# Mutations in a nanobody directed at a RidA family protein

The nanobody covers a largely helical surface, rich in acidic side chains and bordered by loops, on a RidA family protein from Alphaproteobacteria. All structures and outcomes here are computed predictions and may not reflect real binding.

Target sequence: MPPSSRPSSIRRLEPTGRLSQAVVWRGLVRISGQVAGERPPADIEAQTRLVLERLDTRLAEAGTDRLHLLSAEVFLADMADFAAMNRVWEAWIDPQAQPARITVQTPMTRPDWRVAVAAWAVLPER

Starting nanobody (VHH): QVQLQESGGGLVQAGGSLRLSCAASGSISSPWTMGWYRQAPGKQREFVAISTESVESYAGSVKGRFTISRDNAKNTVYLQMNSLEPEDTAVYYCNVLRGRDNYWGQGTQVTVSA

Predicted structure:
Amino acid sequence: MPPSSRPSSIRRLEPTGRLSQAVVWRGLVRISGQVAGERPPADIEAQTRLVLERLDTRLAEAGTDRLHLLSAEVFLADMADFAAMNRVWEAWIDPQAQPARITVQTPMTRPDWRVAVAAWAVLPER
Amino acid sequence: QVQLQESGGGLVQAGGSLRLSCAASGSISSPWTMGWYRQAPGKQREFVAISTESVESYAGSVKGRFTISRDNAKNTVYLQMNSLEPEDTAVYYCNVLRGRDNYWGQGTQVTVSA
């Protein structure tokens, strides 16, 4: 039996050649960092809304939703955007189902991306 | 509270088209997530299509054939299904996620004959 065969139990969603947008295994969902696309709006609140909309589409494609988030990693190009990002986040998240979260400042792979969000979630249990 | 009712299912020959509708008893206006899912006998419910305010996405098996849309004036969400295949046979459900609330319809049967 070749030991290098790909596992059949891992679902890989929306692949791009470098990565999958989401990966699902045994009820655990991992979502790649979502960004505001190729033509991001300049405003940080608009970028954050678009990033969170994209996160919703990834969660749905995987069979889950934001009510089942476990954790989120938020990346900001500039920590001065923290309060503005949080205003959008807090309007979006369920205050009774918020995930664990970390927010860090880091250079982005494009200068016009001001925010990115990666996440873990679980599939609903029935 | 929002109540969802699907309609527009039926029997259609392969290659045919159907348009599913999902009427809401309350407002489903943006910025919330709307989607369509389906469940074939003996299988898990699976994702078909989702629409947010700015982004749409489709399952790979339906991409290019199905289109999600909505009419806010009628509180109605649609799924246009073209080039139907027997593998599309399932009960189709609409879904609206609004804040913490996750609303599901009761489903409409789509049957595609060879």
């Amino acid at each position: 039996m070749p030991p290098s065969s790909r596992p059949s139990s891992i679902r890989r969603l929306e692949p791009t050649g470098r990565l999958s947008q989401a990966v699902v295994w045994r009820g655990l969902v991992r979502i790649s960092g979502q960004v505001a696309g190729e033509r991001p709006p300049a405003d940080i609140e608009a970028q954050t809304r678009l990033v969170l909309e994209r996160l919703d589409t990834r969660l749905a494609e995987a069979g889950t939703d934001r009510l089942h988030l476990l954790s989120a990693e938020v990346f900001l190009a500039d920590m001065a955007d923290f309060a503005a990002m949080n205003r959008v986040w807090e309007a979006w998240i369920d205050p009774q189902a918020q995930p664990a979260r970390i927010t860090v400042q880091t250079p982005m792979t494009r200068p016009d991306w001001r925010v990115a969000v990666a996440a873990w979630a679980v599939l609903p249990e029935r | 509270q929002v109540q969802l009712q699907e309609s527009g299912g039926g029997l259609v020959q392969a290659g045919g088209s159907l348009r599913l509708s999902c009427a809401a008893s309350g407002s489903i206006s943006s910025p919330w997530t709307m989607g369509w899912y389906r469940q074939a006998p003996g299988k898990q419910r699976e994702f078909v299509a989702i629409s947010t305010e700015s982004v749409e996405s489709y399952a790979g098996s339906v991409k290019g054939r199905f289109t999600i849309s909505r009419d806010n004036a009628k509180n109605t969400v649609y799924l246009q299904m073209n080039s139907l295949e027997p593998e599309d046979t399932a009960v189709y459900y609409c879904n609206v996620l609004r804040g913490r609330d996750n609303y599901w319809g009761q489903g409409t049967q789509v049957t595609v004959s060879a």

Numbering is sequential along each chain. Each design carries one new binder mutation and is compared with the current lead, initially the starting nanobody.

## V55I

The predicted consequence of V55I is stronger binding. In CDR2, valine rests against target R54 and T57, and isoleucine extends this contact to target E53. The extra carbon plausibly covers more of the helix, although binder Q44 and N102 also gain contacts, with target R126 and L67 respectively. The mutation is carried forward.

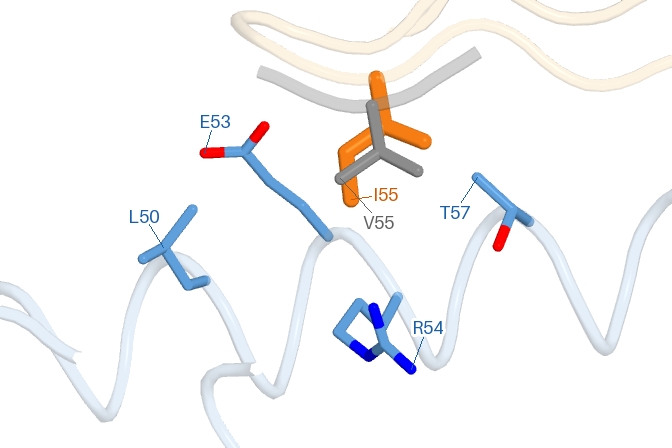
V55I near target L50, E53, R54 and T57, with the old side chain in gray, the new one in orange and target residues in blue. Only one of the repeated predictions is pictured each time, with dashes for its possible hydrogen bonds; the text goes by what most predictions agree on, which may be fewer bonds.

## T52A

Between T52A and the current lead, the predicted advantage goes to the lead. This CDR2 threonine both touches target E53 and hydrogen-bonds to it. Alanine keeps only the touch, suggesting that the carboxylate benefits from a hydroxyl partner.

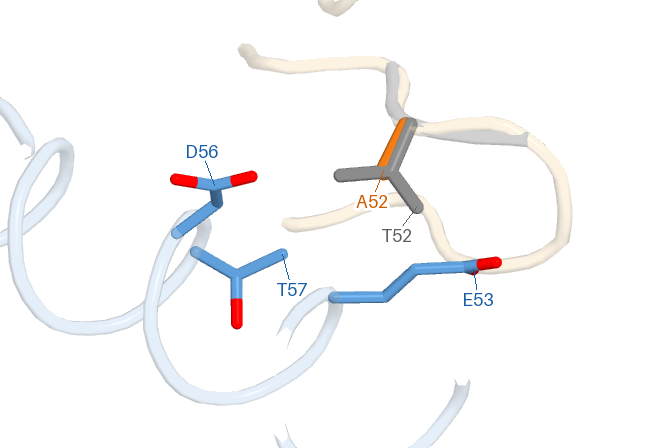
T52A near target E53, D56 and T57.

## S54H

Set against the current lead, the S54H design shows superior predicted binding. Histidine preserves the hydrogen bonds that this CDR2 serine makes to target E53, including one involving the backbone, and also packs against that glutamate. The added surface may outweigh a new close approach between binder E53 and target E53, both negatively charged. S54H joins V55I in the lead.

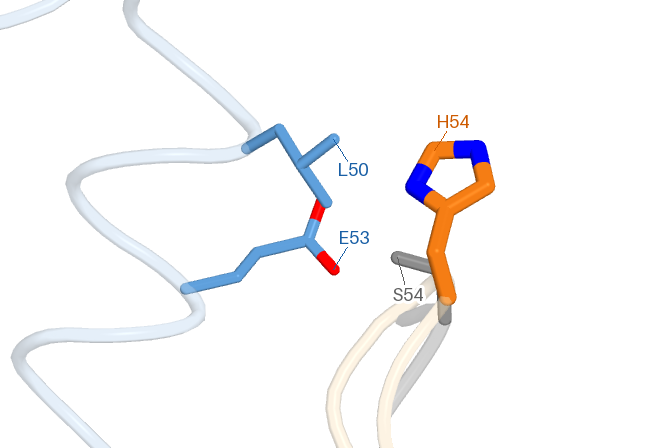
S54H beside target L50 and E53.

## R98E

R98E seems not to matter for predicted binding. The CDR3 arginine only grazes target R66, and glutamate finds no stable partner, so the charge reversal yields no salt bridge. Binder T33 gives up hydrogen bonds to target D56 and R66 but packs against D56, binder I50 leaves D56, and binder R100 meets target D94. These changes may offset one another, and the lead stands.

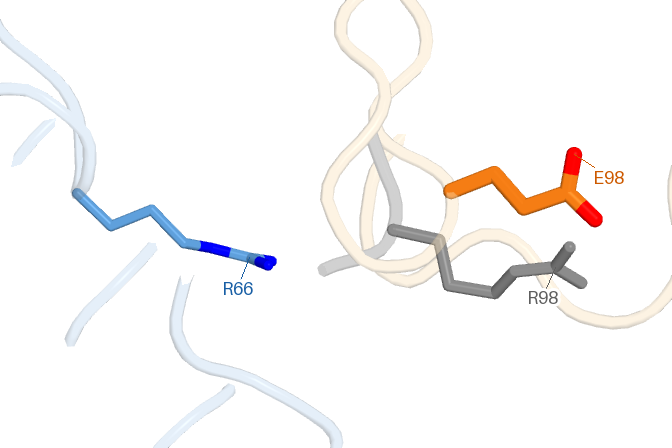
R98E near target R66.

## N102S

Once N102S is introduced, the nanobody is expected to bind more weakly. The CDR3 asparagine brushes target L67, whereas the shorter serine has no lasting contact. So marginal a loss hardly explains the result, especially as binder R100 gains contact with target D94. The mutation is dropped.

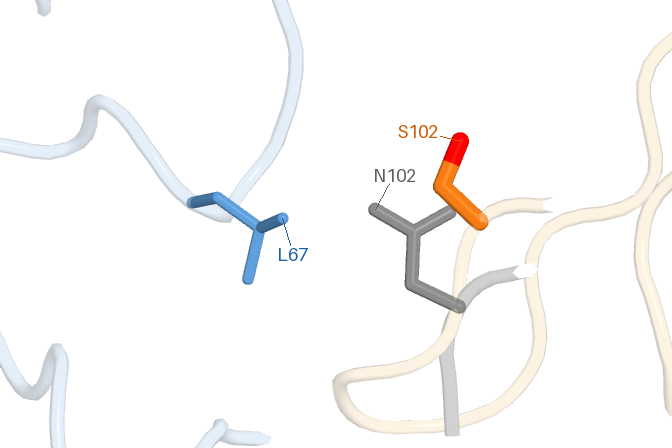
N102S near target L67.

## L97E

For the L97E design, predicted binding deteriorates sharply. Leucine in CDR3 lies against target R66, but with glutamate the complex cannot be modelled reliably. Although an acid might seem suited to an arginine neighbour, this spot may need nonpolar packing, and target D65 could repel the new charge.

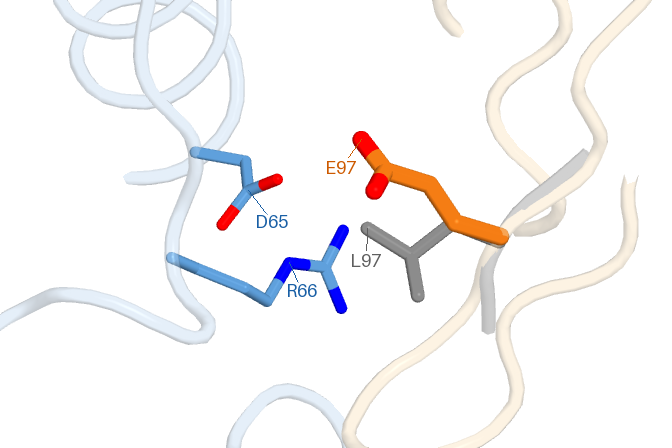
L97E laid onto the earlier design's pose, near target D65 and R66.

## S57I

The computed consequence of S57I is greatly weakened binding. This CDR2 serine sits against target T57 and E61 and hydrogen-bonds to E61. Isoleucine is bulkier and cannot supply that side-chain bond. No dependable binding arrangement emerges, so the two effects cannot be separated.

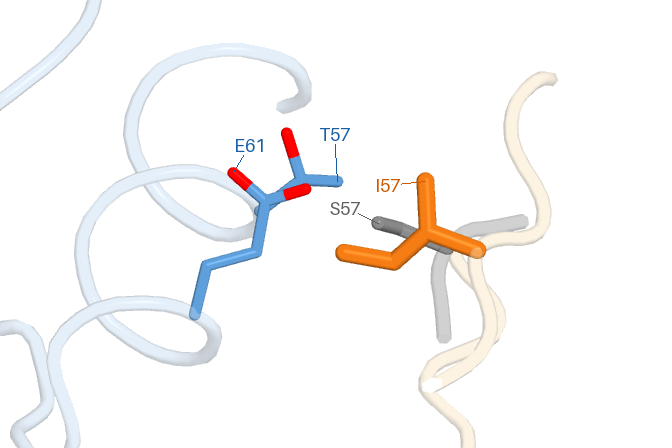
S57I near target T57 and E61.

## S57Q

S57Q against the current lead gives a large predicted advantage to the lead. Glutamine still touches target T57 and E61 but, despite being polar, loses the hydrogen bond, perhaps because it is too long. Binder I50 also leaves target D56. New contacts from binder L97 to target L67 and binder R100 to target D94 do not appear to compensate.

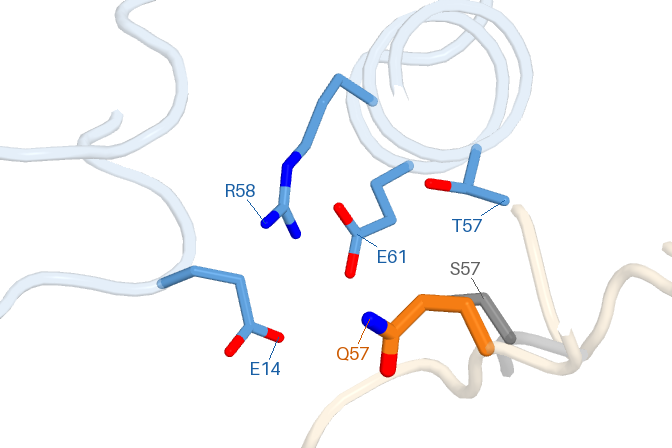
S57Q near target E14, T57, R58 and E61.

## S57N

When the S57N design is compared with the current lead, its modelled binding is far inferior. Asparagine retains the hydrogen bond to target E61 and the contact with target T57, but no longer packs against E61; binder R100 gains target D94. The bond alone is evidently insufficient. All the replacements tried here exceed serine in size, which points to a tight spatial fit.

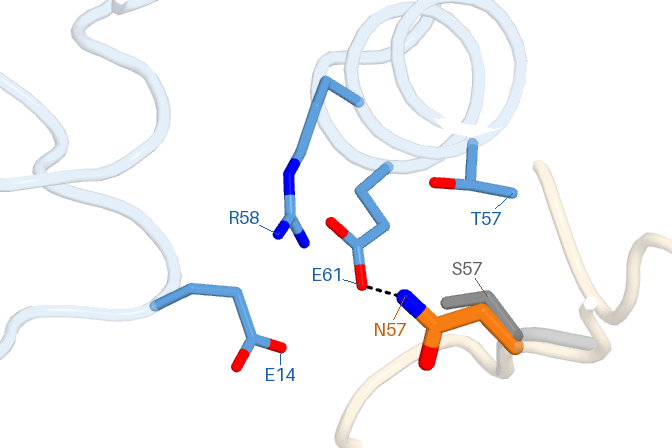
S57N near target E14, T57, R58 and E61.

## I50Y

I50Y seems to hurt predicted binding badly. The CDR2 isoleucine spans target D56, T57 and A60, whereas tyrosine loses A60. Hydrogen bonds also disappear from binder T33 to target D56 and R66, as does a backbone-mediated bond between binder E53 and target E53. The large ring probably keeps its neighbours from settling onto the target.

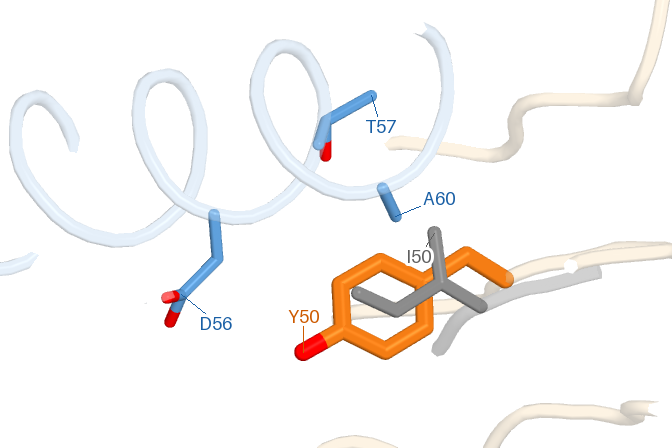
I50Y near target D56, T57 and A60.

## R98Q

With R98Q in place, the nanobody is predicted to bind more tightly. Like arginine, glutamine only skims target R66, and the changes lie elsewhere. Binder P31 in CDR1 gains a backbone hydrogen bond to R66 and packs against target A91 and W92. Meanwhile, binder T33 loses its hydrogen bonds to target D56 and R66, and binder I50 leaves D56.

Removing a positive charge near R66 cannot be the whole explanation, because R98E only ties. The neutral amide may instead let CDR1 settle differently. R98Q is carried forward with V55I and S54H.

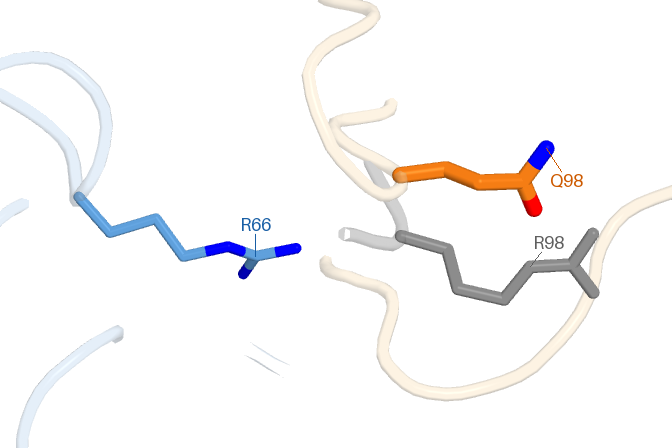
R98Q near target R66.

## S30N

For the S30N design, predicted binding persists essentially unchanged. Neither serine nor asparagine at this CDR1 position engages the target consistently, which fits the neutral result. The lead keeps serine.

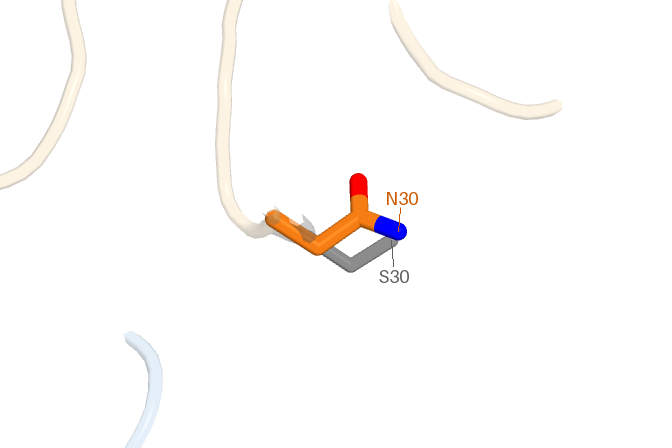
S30N, with no target residue close enough to be drawn.

## S57I with R98Q present

The predicted consequence of S57I in the updated lead is much weaker binding. Isoleucine touches target T57 and E61 but lacks serine's hydrogen bond to E61. The salt bridge from binder K63 to target E14 also breaks, although binder I55 reaches target L50. This again suggests that the site leaves little room for a larger side chain.

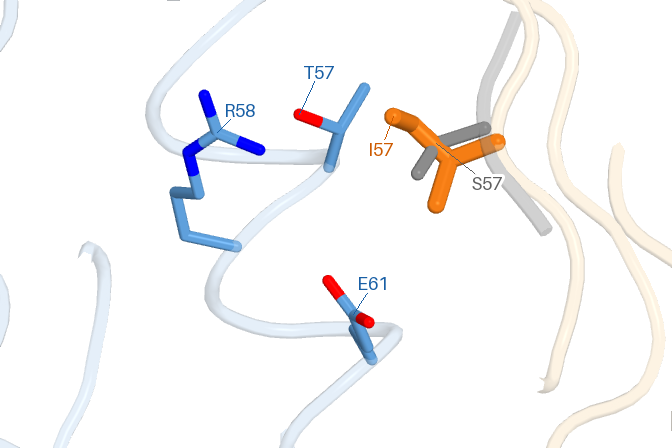
S57I near target T57, R58 and E61.

## E56I

Comparing E56I with the current lead, the computed advantage lies with the lead. Neither side chain at this CDR2 position has a persistent target partner, so the contacts do not explain the loss. An effect on loop shape is possible.

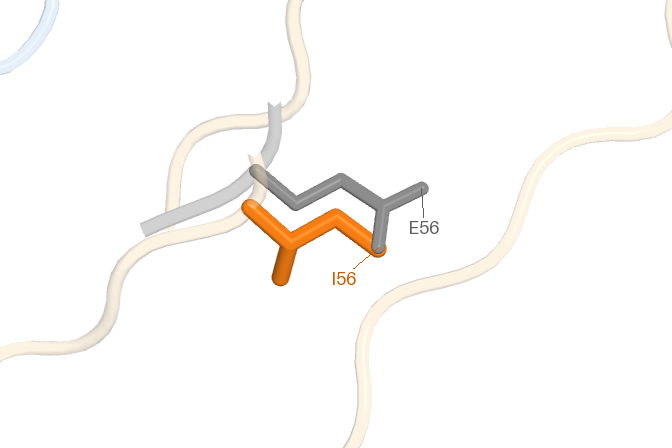
E56I, with no target residue close enough to be drawn.

## P31I

Set beside the current lead, the P31I design has inferior predicted binding. Proline's backbone hydrogen bond to target R66 and its packing against target A91 and W92 all vanish, and binder L97 loses target L67. Isoleucine is also nonpolar, so proline's compact ring and backbone restraint are probably what suit this patch.

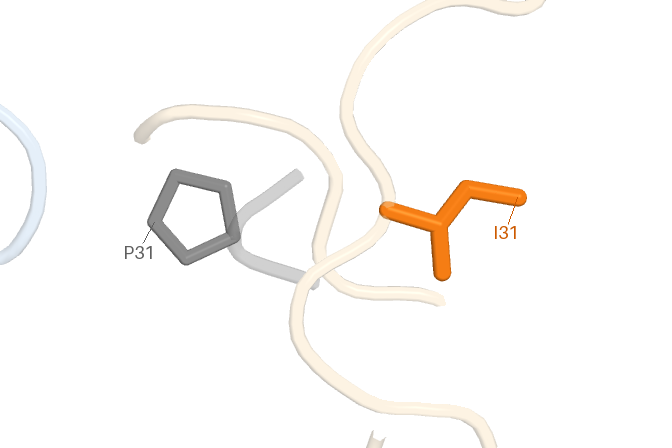
P31I, with the old binder laid onto the new pose and no target residue close enough to be drawn.

## N102S with R98Q present

In this background, N102S seems to make no difference to predicted binding. Asparagine lightly touches target D65 and L67, and serine still brushes L67. Given the earlier loss with the same mutation, this peripheral position may depend on its context. The lead keeps asparagine.

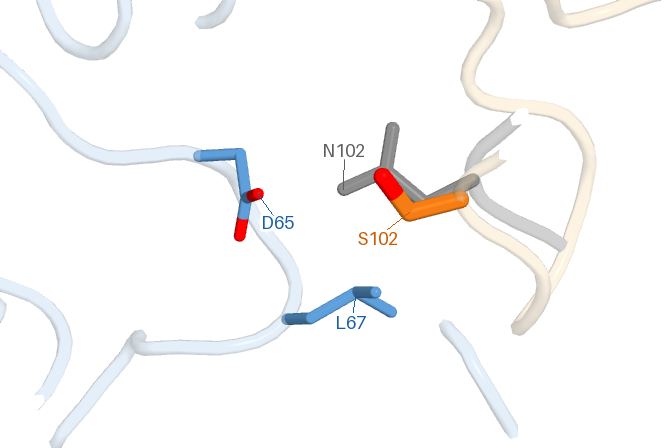
N102S near target D65 and L67.

## T33A

Once T33A is introduced, the nanobody becomes a weaker binder in the prediction. The CDR1 threonine rests on target D56, whereas alanine loses contact and the binder shifts. Binder W32 now packs against target L52 and E53 and hydrogen-bonds to D56, but binder P31 loses target R66, A91 and W92. Threonine may therefore help hold the loop in position.

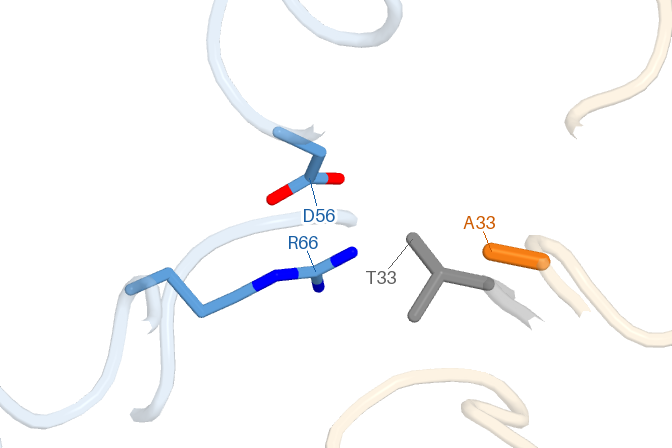
T33A near target D56 and R66.

## L97A

For the L97A design, computed binding deteriorates steeply. Leucine lies across target D65, R66 and L67, while alanine makes no stable contact. Binder P31 also loses its hold on target R66, A91 and W92. Together with L97E, this suggests that a substantial nonpolar side chain anchors CDR3 and supports the adjacent CDR1 contacts.

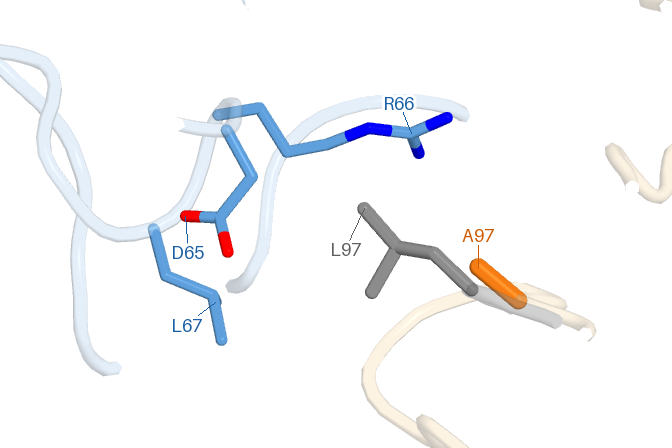
L97A near target D65, R66 and L67.

## The resulting design

The best design combines V55I, S54H and R98Q. Its interface is modelled with confidence, and its predicted binding is far better than that of the starting nanobody.

Final sequence: QVQLQESGGGLVQAGGSLRLSCAASGSISSPWTMGWYRQAPGKQREFVAISTEHIESYAGSVKGRFTISRDNAKNTVYLQMNSLEPEDTAVYYCNVLQGRDNYWGQGTQVTVSA

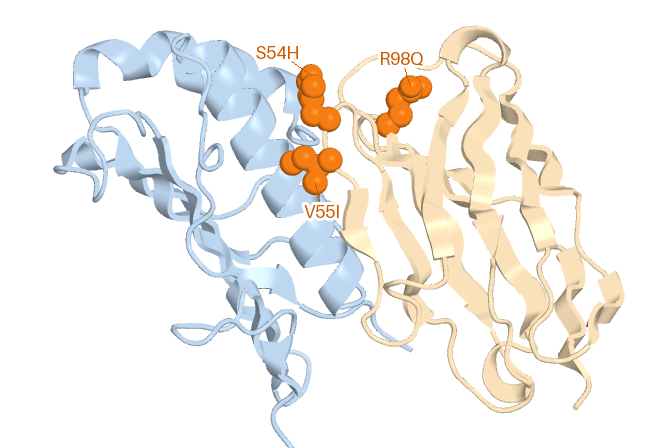
The final complex, with the target in pale blue, the binder in pale orange and side chains that differ from the start as orange spheres.

## What the predictions favor against this target

Along the target helix bearing E53, T57 and E61, the predictions favor hydrogen-bond donors alongside closely fitted nonpolar groups. Binder T52 and H54 engage target E53, the small binder S57 reaches target E61, and isoleucines at binder positions 50 and 55 cover the helix. Contacts from binder F47 to target A60 and E61, K63 to target E14, and R100 to target D94 are also present, but these residues are untested.

At the target loop from D65 to L67, the predictions favor leucine at binder position 97 and neutral glutamine at 98. Binder P31 links target R66 with A91 and W92, apparently supported by binder T33 on target D56.

The largest predicted losses come from enlarging binder S57, placing tyrosine at binder position 50, and shortening or charging binder L97. Removing the hydroxyl of binder T52 or replacing binder P31 or T33 is also disfavored, and E56I shows that even a residue without target contacts can carry a predicted cost when changed.